# Side-chain substitutions in a minibinder for the RelE1 toxin

Target, toxin RelE1 from Caulobacter vibrioides: MTFTVLVSVRAKRDFNRLIVWLVERDPRAAARLGPLLEAALDSLTEAPSRGRSVGPTTREISIPFGQSAYVIRYRLLGSSVHVTRIWHGLEQR

Starting minibinder, 79 residues: SPEPLYQSGEVKIDDGNKGDFMRLVVPDEDSGDEKSYLILIFDDKKGDAFAVMKEITPEDDVDFVLFELKEEAKEIEAQ

The site is mostly helical. Target V7, F15, I19, V20, V23, P27, A30, A31 and L41 offer a nonpolar surface, interspersed with polar N16 and charged K12, R13, R28 and E38. The binder covers it with four strands and an N-terminal loop.

All structures and changes in binding here come from computation, not measurement. Each mutant is compared with the parent sequence, the best design up to that point.

## 1. L5P + V26F

With L5P + V26F, predicted affinity decreases. Binder L5, in the loop, rests against target V7, F15, E38 and L41 and makes a backbone hydrogen bond to E38. Proline, which has no amide hydrogen, shifts to target K12 and N16. On strand 2, F26 exchanges target V20 for R13. Either loss of nonpolar contact could matter.

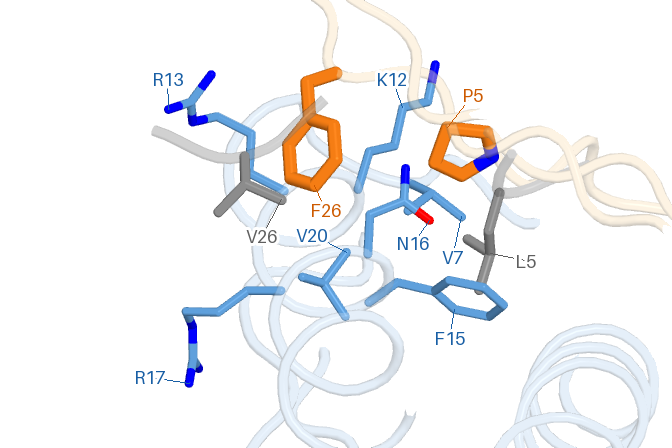
L5P + V26F near target V7, F15, N16 and V20, with old side chains gray, new ones orange and target residues blue. Only one of the repeated predictions is pictured each time, with dashes for its possible hydrogen bonds; only those that persist from model to model count as bonds in the text.

## 2. P2V + L5S

P2V + L5S ranks worse than the parent sequence. Valine keeps the loop against target V5 and D42, but serine leaves the patch around target F15 to hydrogen-bond with N16. A small polar group probably cannot replace the surface that leucine buries.

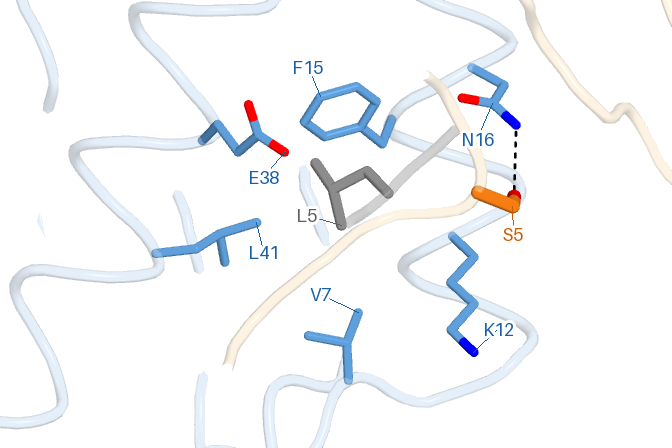
L5S beside target V7, F15, N16 and L41.

## 3. P27E + Y37N

P27E + Y37N brings a large predicted gain and becomes the parent sequence. On strand 3, tyrosine's contact with target V20 gives way to an asparagine hydrogen bond with target N16. Binder P27 leans on target R13, whereas glutamate only grazes V9 and R13. Binder L24 also gains target F15. Pairing two amides is a plausible benefit, but neither substitution is tested alone.

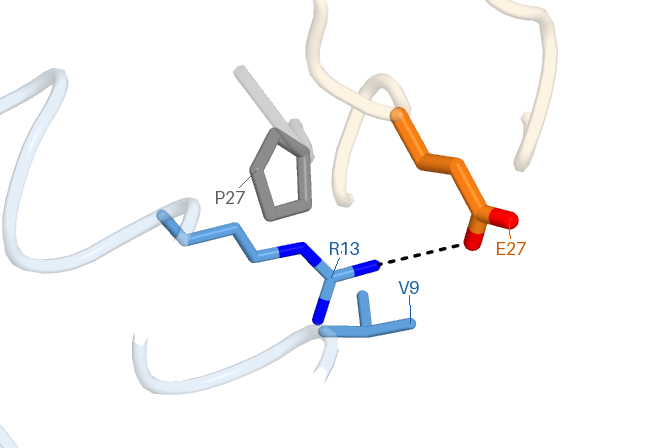
P27E near target V9 and R13, with the old binder overlaid on the new pose.

## 4. P2N + M22W

P2N + M22W is predicted to be severely damaging. In the parent sequence, P2 touches target V5, L41 and D42, and M22 on strand 2 meets target I19. Tryptophan may be too bulky here, but the mutant cannot be placed reliably enough to tell.

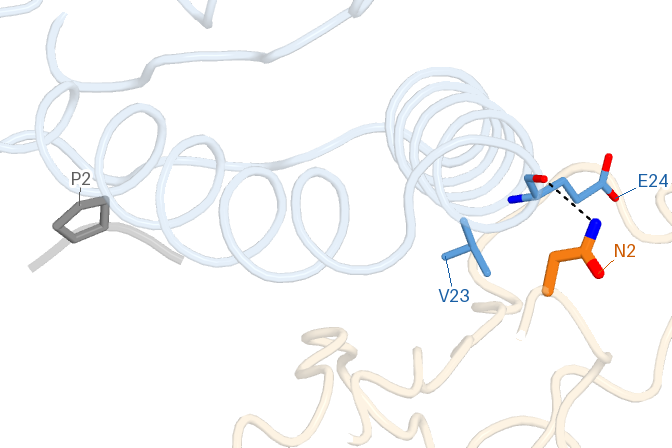
P2N with target V23 and E24, the old binder superimposed on the new pose.

## 5. A49V + M53I

A49V + M53I probably ranks worse. Both put branched side chains on strand 4: V49 adds target P27 to its R28 contact, while I53 keeps target V20 but loses V23. The salt bridge from binder D43 to target R28 also disappears, which may offset the added packing.

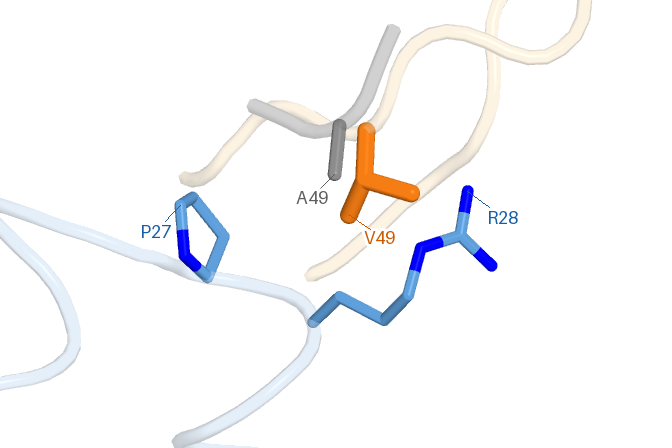
A49V beside target P27 and R28.

## 6. S1K + M22F

S1K + M22F scores below the parent sequence. The terminal lysine forms a salt bridge with target D42, but F22 leaves target I19 for A31, and binder L5 loses target E38. The new charge pair apparently does not compensate.

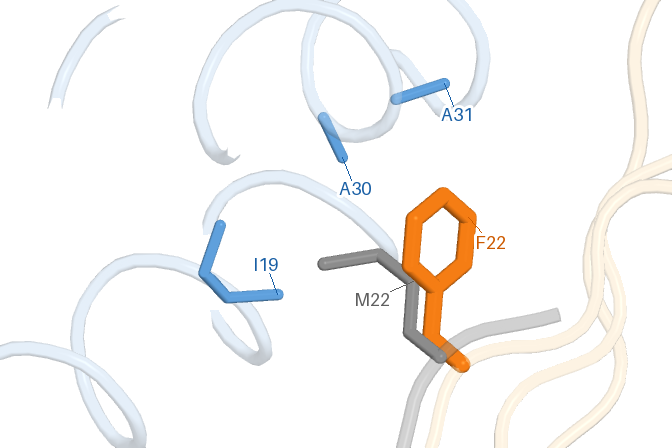
M22F among target I19, A30 and A31.

## 7. L5P + V26Y

L5P + V26Y is predicted to be tolerated, ranking about level, and is not carried forward. Proline loses target E38 and L41, but this time keeps V7 and F15 and adds K12. Y26 reaches target K12 as well as N16. Retaining part of the nonpolar patch may explain the difference from mutant 1, though the parent sequence and partner substitution differ too.

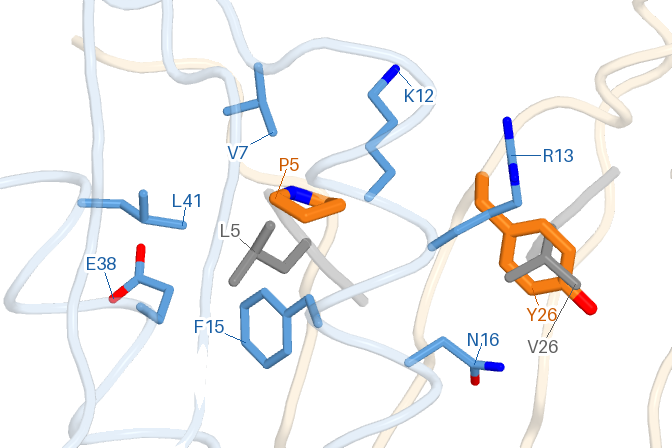
L5P + V26Y with target V7, K12, F15 and N16.

## 8. I39F + A49Q

Predicted affinity decreases sharply with I39F + A49Q. Binder I39, on strand 3, lightly brushes target I19 and V23, and A49 sits against target R28. Larger side chains might hold the sheet away from the helices, but the modelled pose is too uncertain to confirm this.

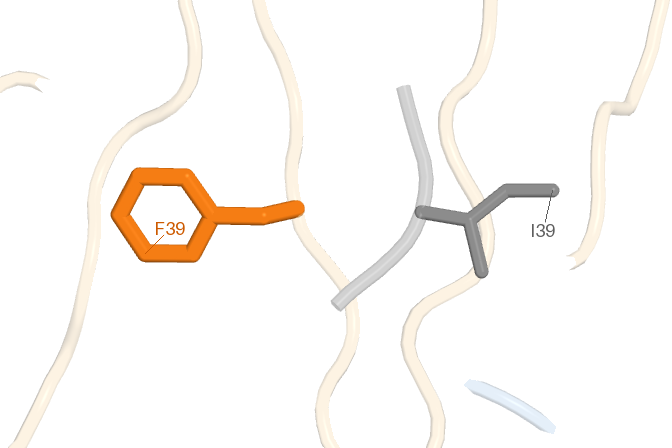
I39F, with the old binder overlaid on the new pose and no target residue near enough to draw.

## 9. M22F + F50Q

M22F + F50Q gives a predicted loss. F22 again abandons target I19, now for A31 and P35, while position 50 stays at the fringe of target P27. Two losses sharing M22F suggest that flexible methionine fits better than a rigid ring.

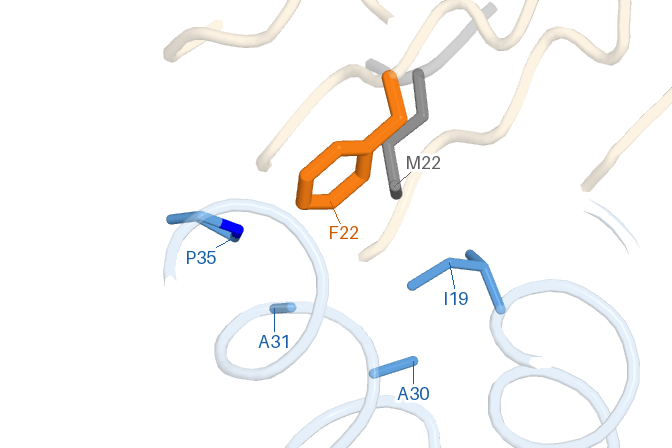
M22F near target I19, A31 and P35.

## 10. M22Q + M53R

M22Q + M53R ranks far worse. The methionines cover target I19, V20 and V23, and their replacements yield no dependable pose. Polar or charged groups are costly to strip of water against such a nonpolar surface, which is a likely reason.

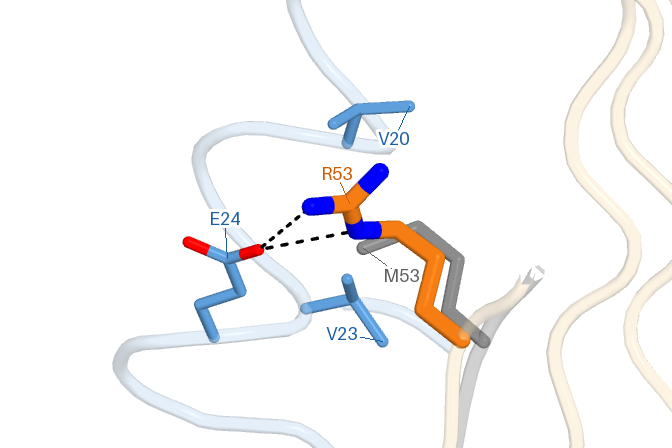
M53R beside target V20, V23 and E24.

## 11. E27D + F50Q

E27D + F50Q is predicted to be damaging. Unlike glutamate, the shorter aspartate forms a salt bridge with target K12, and position 50 remains peripheral. However, binder P2 loses target V5 and D42, and L5 loses its hydrogen bond to target E38. The loop's losses may outweigh the bridge.

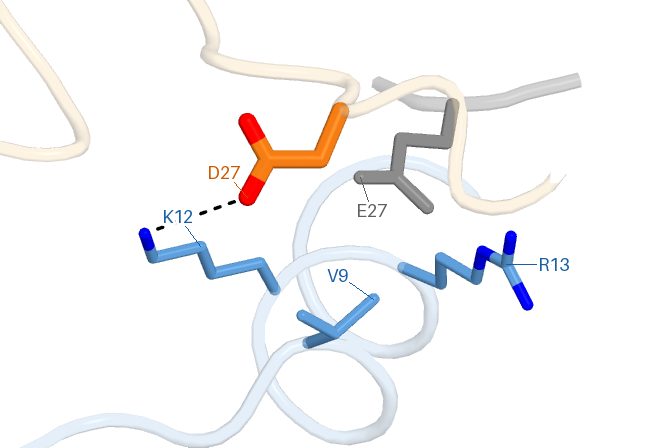
E27D with target V9, K12 and R13.

## 12. L5F + I41M

L5F + I41M scores far below the parent sequence. F5 keeps target V7, F15 and L41 and trades E38 for K12. On strand 3, M41 retains target A30 and A31 but gives up V23 and P27. That thinner packing is a possible cause, although the pair cannot be separated.

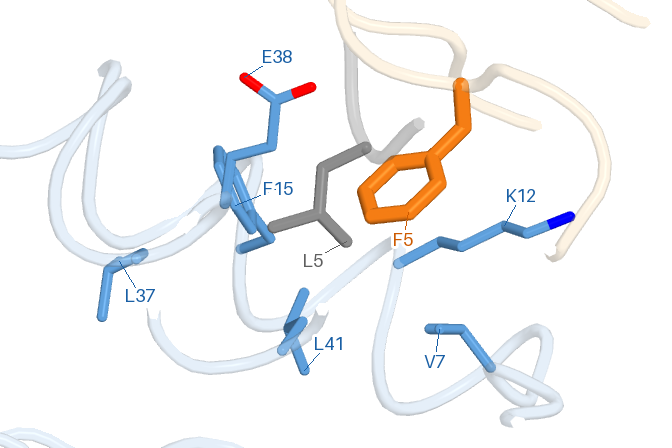
L5F among target V7, K12, F15, E38 and L41.

## 13. L5K + A49S

For L5K + A49S, predicted affinity decreases. Lysine leaves leucine's nonpolar patch and lies near target K12, where like charges probably repel. S49 gains a hydrogen bond to target R28, seemingly too little in return.

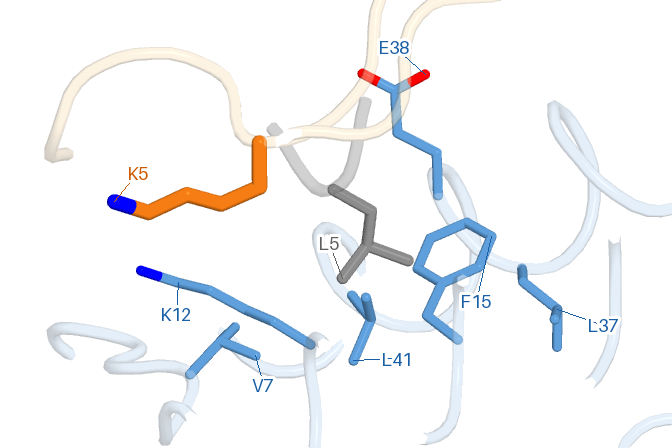
L5K near target V7, K12, F15 and L41.

## 14. D20F + V26Y

D20F + V26Y ranks slightly better, and both substitutions are carried forward. On strand 2, aspartate scarcely reaches target A31, whereas phenylalanine settles against it. Y26 preserves valine's contact with target N16, and binder E27 gains target V9. A little more buried nonpolar surface would fit this small gain.

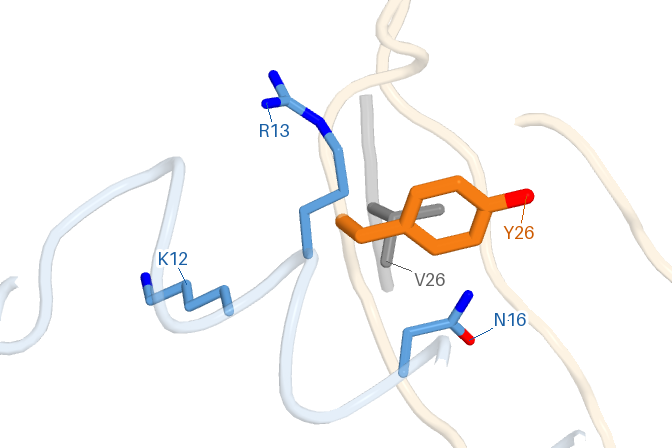
V26Y beside target K12, R13 and N16.

## 15. L24S + M53H

L24S + M53H leaves predicted affinity about unchanged, so the parent sequence stays. Serine keeps target N16 but loses F15 and I19, and histidine leaves target V20 to skim V23 and E24. Binder Y6 and F20 gain target P35, yet the contacts do not readily explain why the losses cost so little.

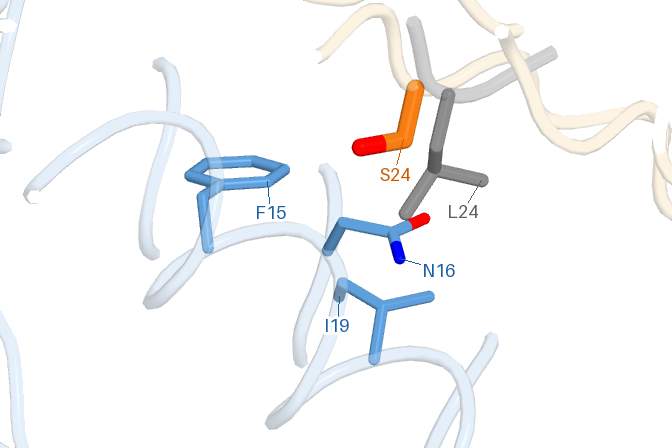
L24S with target F15, N16 and I19.

## 16. I41F + F50M

I41F + F50M scores level with the parent sequence and is not kept. F41 adds target V23 and A30 to P27 and A31, while position 50 remains marginal. Meanwhile binder F20 loses target A31 and M22 loses target I19, so the changes may cancel.

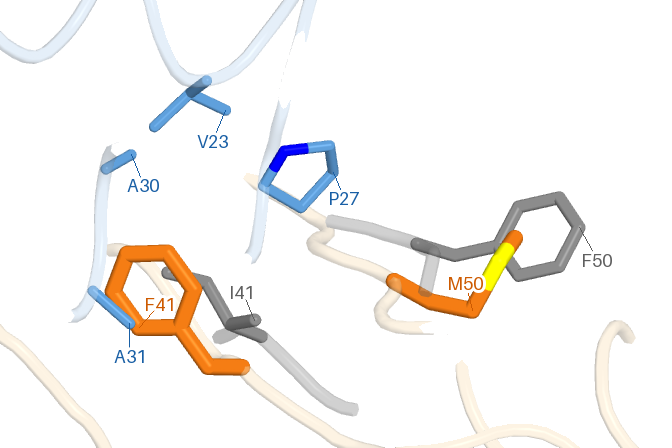
I41F + F50M near target V23, P27, A30 and A31.

## 17. M22I + A51V

M22I + A51V produces a large predicted loss. I22 loses target I19 and makes only glancing contacts, while position 51 on strand 4 moves from target P27 to V23. Both new side chains branch next to the backbone, which may fit poorly between sheet and helices.

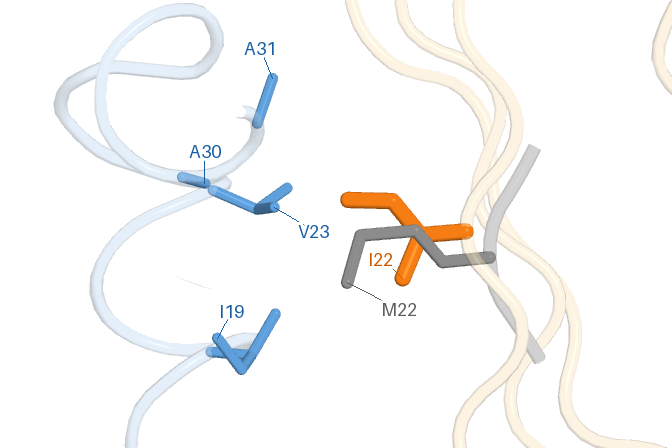
M22I among target I19, V23, A30 and A31.

## 18. P2R + L5F

With P2R + L5F, predicted affinity increases, and both substitutions are kept. Arginine gives up proline's packing against target V5, D42 and T45, only skirting V5 and V7. F5 spans target V7, K12, F15 and L41, without leucine's bond to E38, and binder F20 gains target P35. The ring plausibly suits this patch. Its similar contacts in mutant 12 cast suspicion on I41M there, although the parent sequences differ.

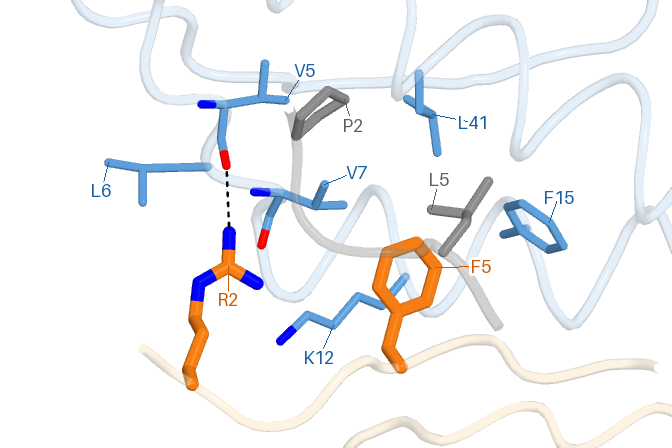
P2R + L5F near target V5, V7, K12, F15 and L41, with the old binder overlaid on the new pose.

## What the target favors

The best design, mutant 18, carries P2R + L5F + D20F + V26Y + P27E + Y37N. It ranks far better than the start, and its interface is predicted with confidence.

Final sequence: SREPFYQSGEVKIDDGNKGFFMRLVYEDEDSGDEKSNLILIFDDKKGDAFAVMKEITPEDDVDFVLFELKEEAKEIEAQ

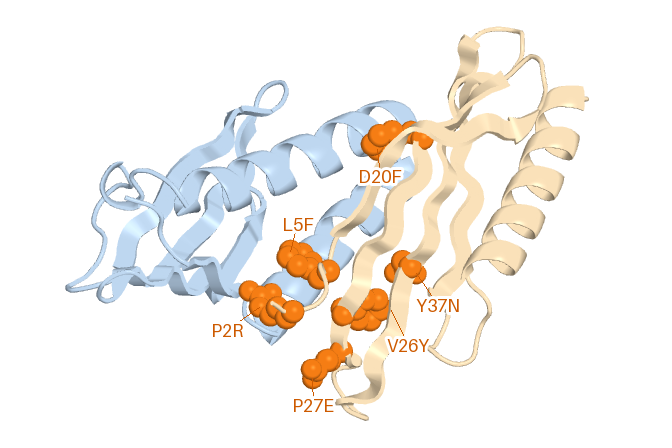
The final complex, with the target pale blue, the binder pale orange and side chains that differ from the start as orange spheres.

The predictions favor broad nonpolar coverage of the helices. In the binder, that means leucine or phenylalanine at position 5 and tyrosine at 6 around target F15, methionine at 22 on target I19, and isoleucine or phenylalanine at 41 against target P27 and A31. Aromatic residues at binder positions 20 and 26 together add a little.

Polar contacts complete the modelled interface: binder N37, introduced alongside E27, pairs with target N16, while binder D43 and the G47 backbone hold target R28.

Because substitutions come in pairs, the warnings are inferences. The predictions argue against serine or lysine at binder position 5, replacing M22, methionine at 41, and enlarging I39, A49 or A51. They also disfavor gaining a salt bridge while losing established packing.